Ranking nanobody variants against a TfoX N-terminal domain protein

The surface covered by this nanobody combined aromatic and methionine side chains, on strands and neighbouring loops, with a group of basic residues. It belonged to a TfoX N-terminal domain-containing protein from an unclassified Phenylobacterium. All structures and effects on binding were computed, not measured.

Target sequence: MAWTKSPTSLVDLFELSLPDAPGLQRRKMFGYPVAFVNGHMCAGLFQDSAFARLPPALSAELVADHGARPFEPMPGRPMRAYLALPEEVVEDEARFADLLGAAYAFTAGLPPKPPKSTRSSPR

Starting nanobody, numbered sequentially along its chain: QLQLVESGGGLVQAGGSMRLSCAASGTIEFYIMGWHRQAPGKQRELVAKIMGSATDYDDSVKGRFTISRDNTKNTVYLQMNSLKVEDTAVYYCAAVPPSDLDDMYWGQGTQVTVSS

A model of the two together, with the target as the first chain:
Amino acid sequence: MAWTKSPTSLVDLFELSLPDAPGLQRRKMFGYPVAFVNGHMCAGLFQDSAFARLPPALSAELVADHGARPFEPMPGRPMRAYLALPEEVVEDEARFADLLGAAYAFTAGLPPKPPKSTRSSPR
Amino acid sequence: QLQLVESGGGLVQAGGSMRLSCAASGTIEFYIMGWHRQAPGKQRELVAKIMGSATDYDDSVKGRFTISRDNTKNTVYLQMNSLKVEDTAVYYCAAVPPSDLDDMYWGQGTQVTVSS
Repeated sequence: MAWTKSPTSLVDLFELSLPDAPGLQRRKMFGYPVAFVNGHMCAGLFQDSAFARLPPALSAELVADHGARPFEPMPGRPMRAYLALPEEVVEDEARFADLLGAAYAFTAGLPPKPPKSTRSSPR
Repeated sequence: QLQLVESGGGLVQAGGSMRLSCAASGTIEFYIMGWHRQAPGKQRELVAKIMGSATDYDDSVKGRFTISRDNTKNTVYLQMNSLKVEDTAVYYCAAVPPSDLDDMYWGQGTQVTVSS
């Protein structure tokens, strides 16, 4: 595995494709663009690919139709909450925007994340 | 709930070297780890990152800074060589757990001051 910058065209597409919606926060995580809603990560970029938190039915469709797999930035350690989006899906700009909208809507519906102080004594 | 404590900062002359340490309260083996810095009046910026054995650096520090970790001590290091006045900043350790991108853990920071 390697740390490569996301291509500028992919960064621009990601930023354009994110919905302009309540509670969406654009952030950087280790230099990569990511998006949060209500304290939950809903989508982001890693190297030359995108990942998103999607409803189970939509995730299953992408697995079946496009060979999508769980997001796995560290080999052997998939992050099962997130699907790595296949290149052909991301290259379809209308489809990509629809998927990011679905990721936002799904993630916005998740239960509120407990504050860090109630989970333990975070510094 | 991972806690991070930076140490090793202080005053150093330009051209000098310094090593920062970031001690974690638990295992960091599969965490994504990094160092950020914030100079007065500027935004916090990524300096170096490590995931597994893969490392990367901001262009302003490539060839001068080295990030490393010792998983047996749950510690991440930043070796800083050929220091410049523009490296003056508060340096923060950051960690992202392998299972939860919803959290990014930060230390309190350690001041590095490079004098001419």

Each mutant was made from the incumbent, the best nanobody so far.

The predicted effect of Gly34→Ala + Ala54→Leu was a large decrease in binding. Gly34 in CDR1 had grazed target Phe30, while Ala54 in CDR2 lay against target Met1 and made a backbone hydrogen bond to target Trp3. Either site may have lacked room, but no reliable complex emerged to show this.

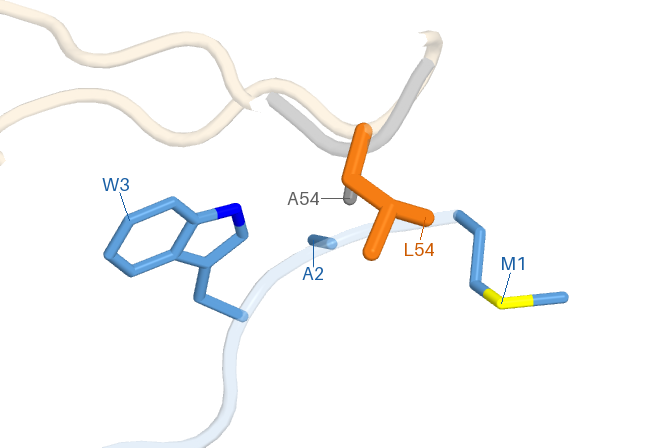
Ala54→Leu, with the old side chain gray, the new one orange and target Met1, Ala2 and Trp3 blue. These views use one predicted model apiece and draw its polar contacts as dashes; the text follows the consensus of the predictions, so the two can differ.

Swapped into the incumbent, Lys49→Leu + Met51→Leu severely impaired modelled binding. Both CDR2 residues had contacted target Trp3. Lys49 also hydrogen-bonded to the backbone of target Phe30, and Met51 reached target Met1, Phe46, Pro73 and Met74. A leucine side chain cannot donate that bond, a plausible cost, although the mutant could not be placed with confidence.

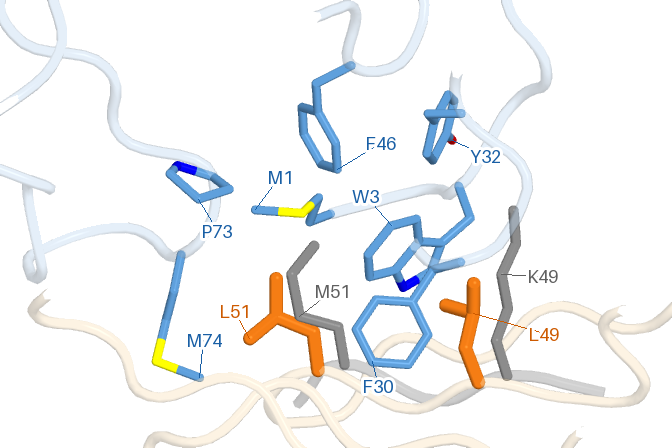
Lys49→Leu + Met51→Leu among target residues including Trp3, Phe30 and Phe46.

Under Ile32→Trp + Val96→Asn, the predicted interface became weaker. The CDR1 tryptophan kept target Trp3 and Phe30 and added Phe46 and Pro73, but the polar asparagine in CDR3 lost target Met29. Binder His36, Met51 and Leu101 also shed contacts, suggesting that the surrounding packing was disturbed.

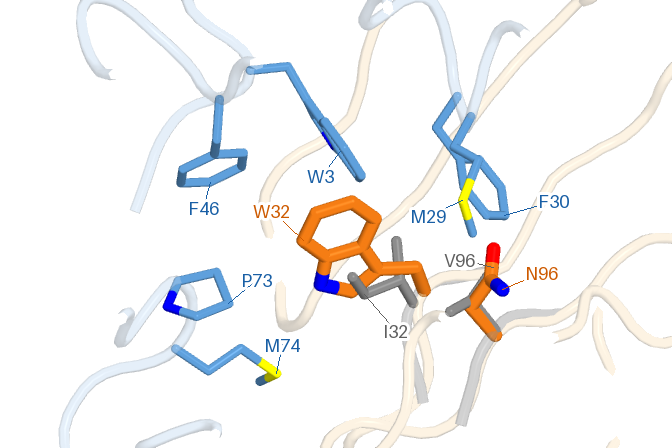
Ile32→Trp + Val96→Asn near target Trp3, Met29, Phe30, Phe46 and Pro73.

The Ile32→Phe + Asp56→Pro mutant was a weaker predicted binder. Phe32 traded target Trp3 for Pro73 and Met74, which binder Met51 gave up. Pro56 in CDR2 still met target Trp3, but the hydrogen bond from binder Ala54 disappeared. As with tryptophan, a ring at position 32 may have competed with Met51 for space.

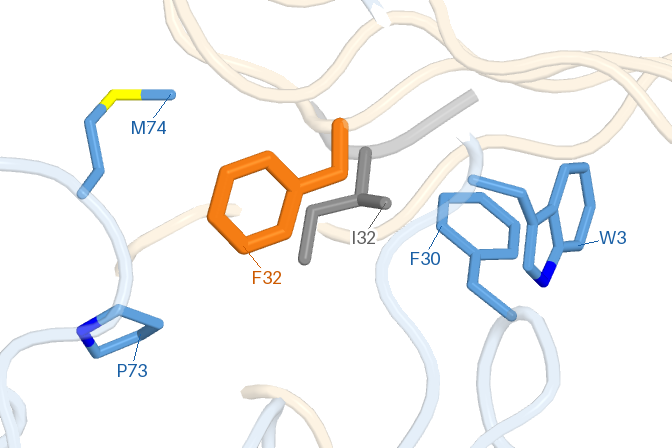
Ile32→Phe with target Trp3, Phe30, Pro73 and Met74.

In the calculations, Phe30→Glu + Lys49→Ile bound far less favorably than the incumbent. The binder's own Phe30, in CDR1, had rested on target Met74 and Arg77. No trustworthy complex was obtained, as in the earlier mutant lacking Lys49, which cast suspicion on the loss of its hydrogen bond without isolating it.

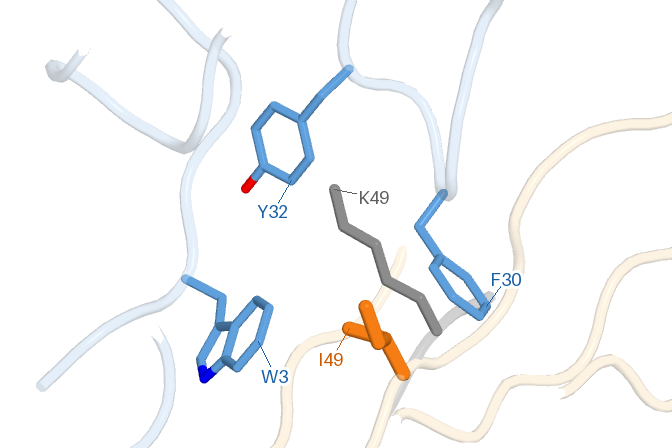
Lys49→Ile beside target Trp3, Phe30 and Tyr32.

For Asp103→Gln, the computed result was a decrease in binding. This CDR3 aspartate had formed a salt bridge with target Lys113, whereas neutral glutamine only brushed target Lys113 and Lys116. The missing charge pair was the likely cause.

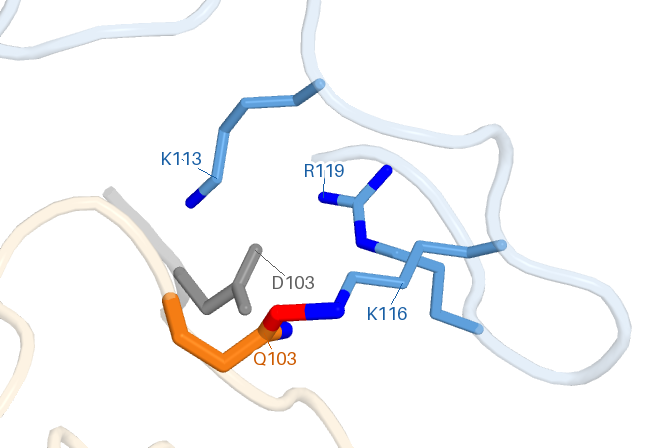
Asp103→Gln with target Lys113, Lys116 and Arg119.

Introducing Leu101→Val impaired predicted binding. From CDR3, leucine had reached target Met29, Met41, Phe51, Phe71, Met79 and Tyr82, while the shorter valine scarcely met Met79. Binder Asp102 also lost its hydrogen bond to target His40, and binder Asp103 its salt bridge, so leucine probably anchored the loop in this hydrophobic pocket.

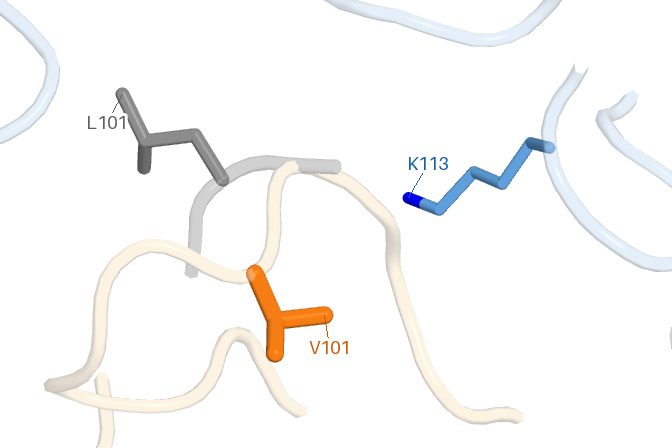
Leu101→Val with target Lys113, the old binder superimposed on the new pose.

With Asp103→Gly, the modelled interface weakened. The salt bridge to target Lys113 vanished again, leaving a marginal contact with target Arg119. Similar outcomes for two very different neutral residues suggested that charge mattered in this version of the loop.

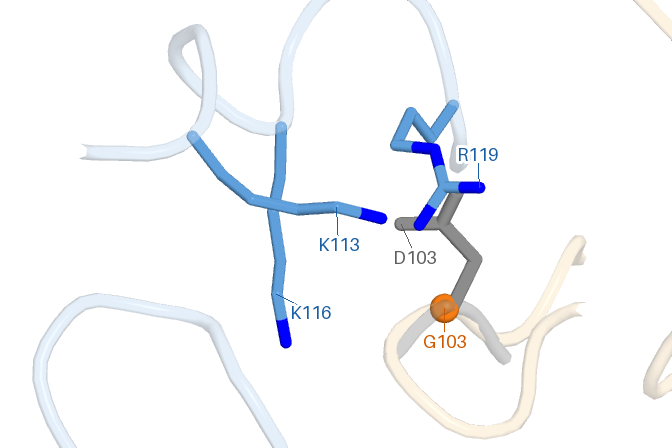
Asp103→Gly with target Lys113, Lys116 and Arg119.

Asp56→Leu + Asp103→Glu was predicted to be a much weaker binder. The aspartates had contacted target Trp3 and Lys113, respectively. Glutamate preserved the charge at 103, yet no dependable binding arrangement was found, and the contacts did not explain the loss.

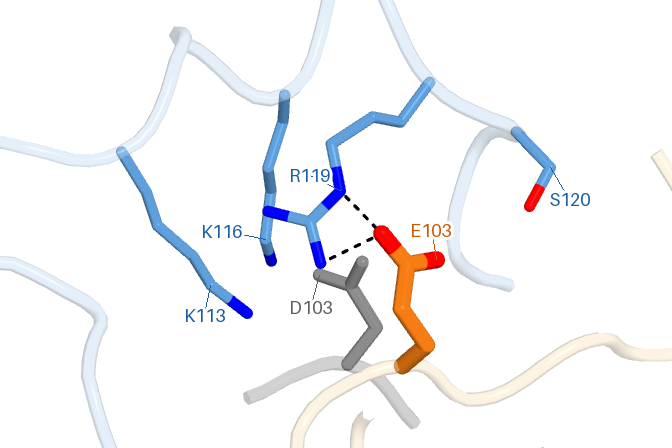
Asp103→Glu near target Lys113, Lys116, Arg119 and Ser120.

In the modelled complex, Tyr31→Met bound about as favorably as the incumbent. Either side chain at this CDR1 position only skimmed target Met74, consistent with a peripheral role. Binder Tyr105 gained a contact with target Lys116, but the starting design remained the incumbent.

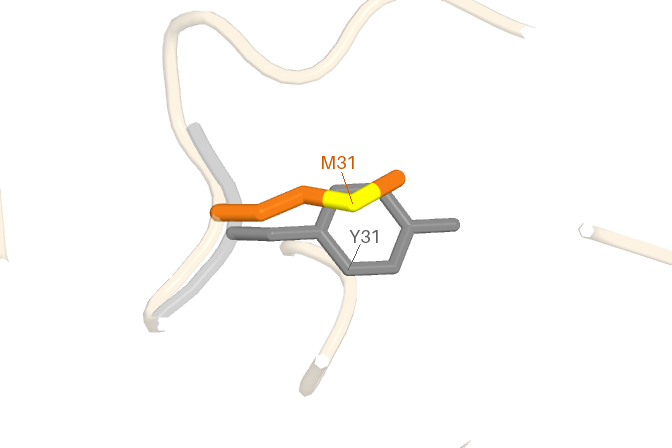
Tyr31→Met, with no target residue close enough to draw.

The predicted effect of Asp102→Glu + Asp103→Asn was an increase in binding, and this mutant became the incumbent. Like aspartate, Glu102 formed salt bridges with target Arg53 and Lys113 and hydrogen bonds to target Tyr82 and the Met41 backbone, but it exchanged target His40 for Phe36. Asn103 gave up its position's salt bridge. Elsewhere, binder Ile32 gained target Phe46 and binder Pro98 gained target Met74 and Arg77, while binder Met51 and Leu101 lost some packing. The longer acid may have reseated CDR3 enough to offset the neutral residue at 103, though neither mutation was tested alone.

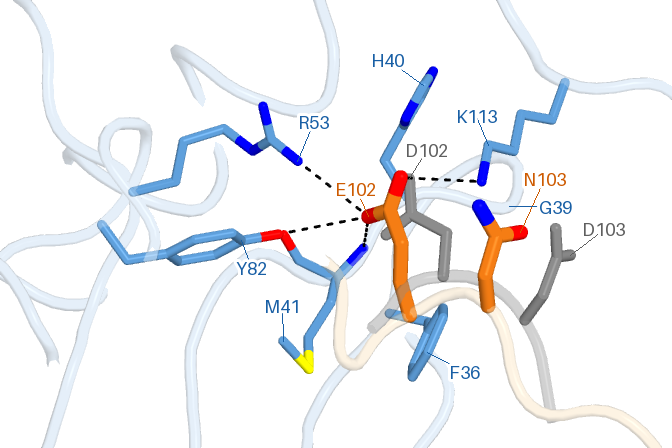
Asp102→Glu + Asp103→Asn amid target Phe36, His40, Met41, Arg53, Tyr82 and Lys113.

Placed in this new incumbent, Ile32→Leu + Leu101→Val sharply reduced computed binding. Ile32 had touched target Trp3, Phe30 and Phe46, and Leu101 had touched target Met29, Phe71, Pro73 and Met79. The mutant's placement was uncertain. Valine had already been unfavorable alone, and altered branching at 32 may have added to the cost.

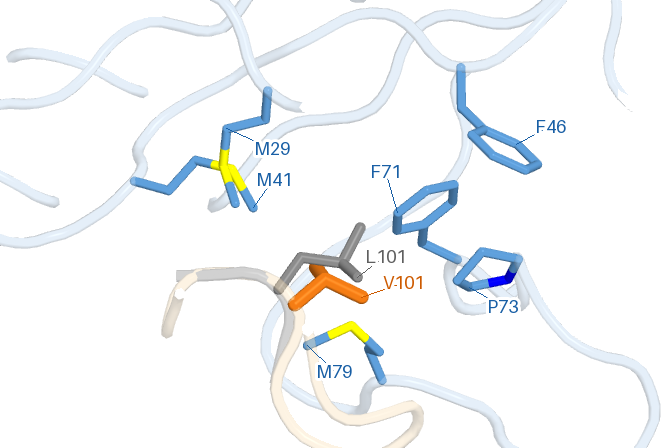
Leu101→Val among target residues including Met29, Phe71, Pro73 and Met79.

Under Phe30→Leu + Ser99→Phe, the predicted interface became stronger, and both mutations were carried forward. Leu30 kept target Met74 but released Arg77. In CDR3, serine had hardly reached target Pro78 and Met79, whereas phenylalanine lay against target Met74 and Arg77. An aromatic face suits both methionine and arginine, which could explain the gain, although the mutations came together and nearby contacts also shifted.

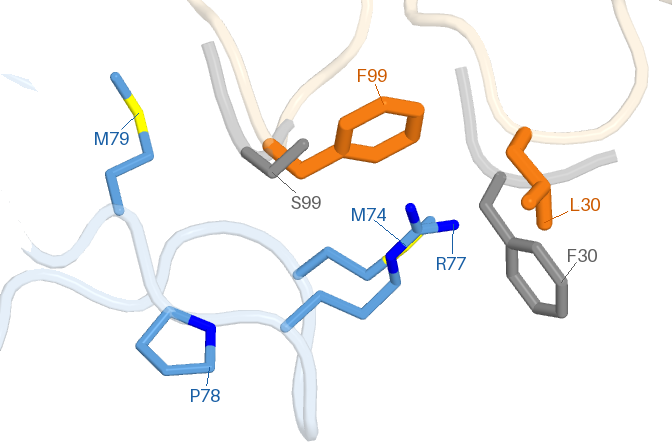
Phe30→Leu + Ser99→Phe with target Met74, Arg77, Pro78 and Met79.

Ala54→Phe + Tyr105→Glu was a far weaker predicted binder. Ala54 had sat against the target's N-terminus, while Tyr105 in CDR3 only grazed target Lys116. No convincing complex formed. Together with the earlier leucine mutant, this hinted that position 54 tolerated bulk poorly, though both carried a second mutation.

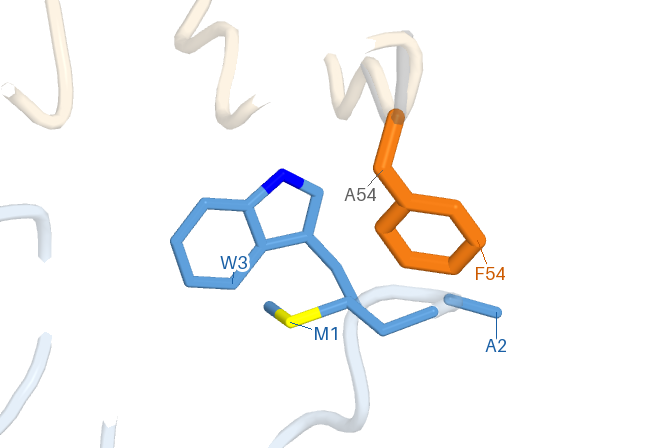
Ala54→Phe with target Met1, Ala2 and Trp3, the mutant overlaid on the earlier design's pose.

When modelled with the target, Pro98→Leu bound more favorably and became the incumbent. Both residues at this CDR3 position contacted target Met74. The new contacts arose elsewhere, between binder Ala54 and target Ala2 and between binder Val96 and target Met29. Removing proline's backbone constraint perhaps let the nanobody settle more closely.

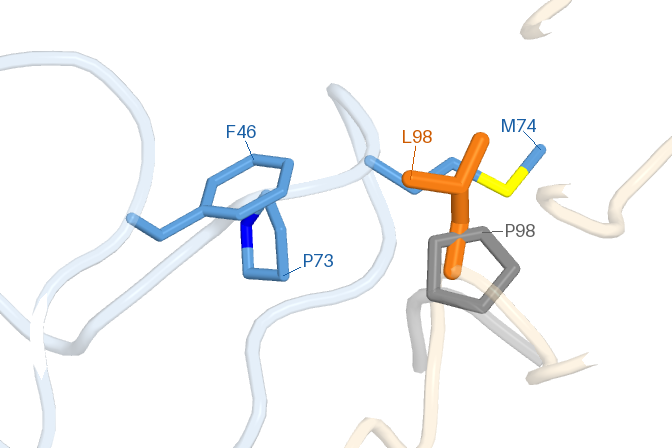
Pro98→Leu beside target Phe46, Pro73 and Met74.

For Met51→Asp + Asp100→Phe, the computed result was a large drop in binding. Met51 had nestled against target Met1 and Trp3, while Asp100 in CDR3 had little contact with target Met79. Burying a carboxylate among nonpolar groups at 51 would probably be costly, but there was no reliable structure to confirm it.

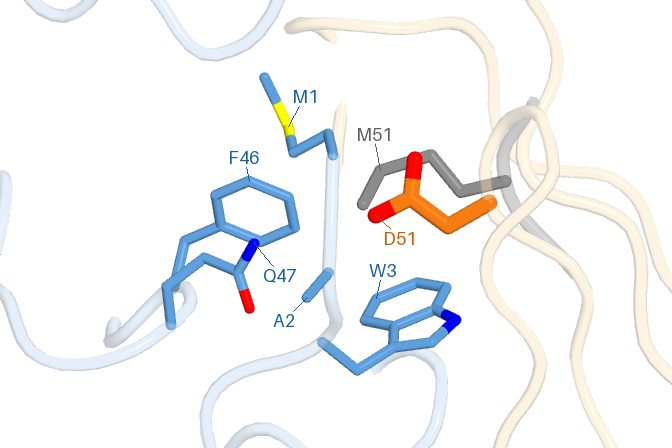
Met51→Asp near target Met1, Trp3 and Phe46, the mutant overlaid on the earlier design's pose.

Introducing Leu30→Asp left predicted binding essentially unchanged, and the incumbent stayed. Aspartate kept leucine's contact with target Met74. Tolerance of an acid here suggested that Lys49→Ile had been the more damaging partner of Phe30→Glu, albeit in a different background.

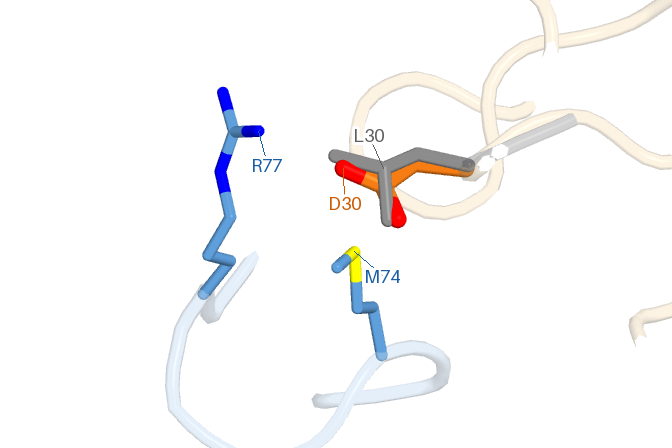
Leu30→Asp with target Met74 and Arg77.

The best design overall carried Phe30→Leu + Pro98→Leu + Ser99→Phe + Asp102→Glu + Asp103→Asn. It was predicted to bind far better than the start, with a confidently modelled interface.

Final sequence: QLQLVESGGGLVQAGGSMRLSCAASGTIELYIMGWHRQAPGKQRELVAKIMGSATDYDDSVKGRFTISRDNTKNTVYLQMNSLKVEDTAVYYCAAVPLFDLENMYWGQGTQVTVSS

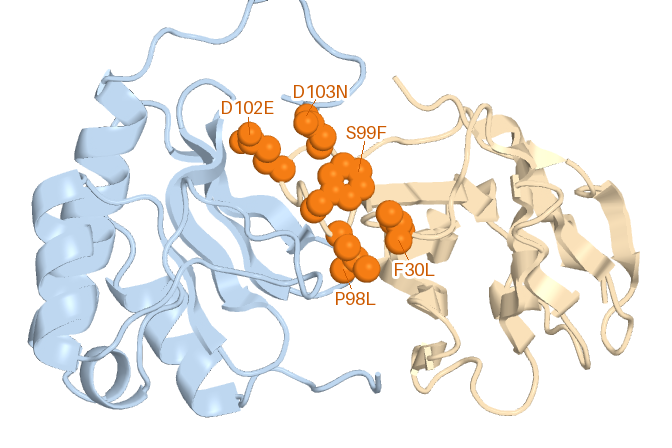
The whole final complex, with the target pale blue, the binder pale orange and side chains that differ from the start as orange spheres.

Around target Trp3 and Phe30, the predictions favored keeping the binder's Ile32, Met51 and Val96 for hydrophobic packing, Lys49 for its hydrogen bond and a small Ala54, supported by Asp56 and framework His36 and Leu46. In CDR3 they favored Leu98 and aromatic Phe99 against target Met74 and Arg77, leucine's full reach at 101, and Glu102 facing target Arg53 and Tyr82, accompanied by Asn103. Binder positions 30 and 31 were more permissive. The predictions argued against shortening Leu101 or neutralizing Asp103 alone and, less certainly because the mutations were paired, against replacing Lys49 or placing rings at 32, an acid at 51 or bulk at 54.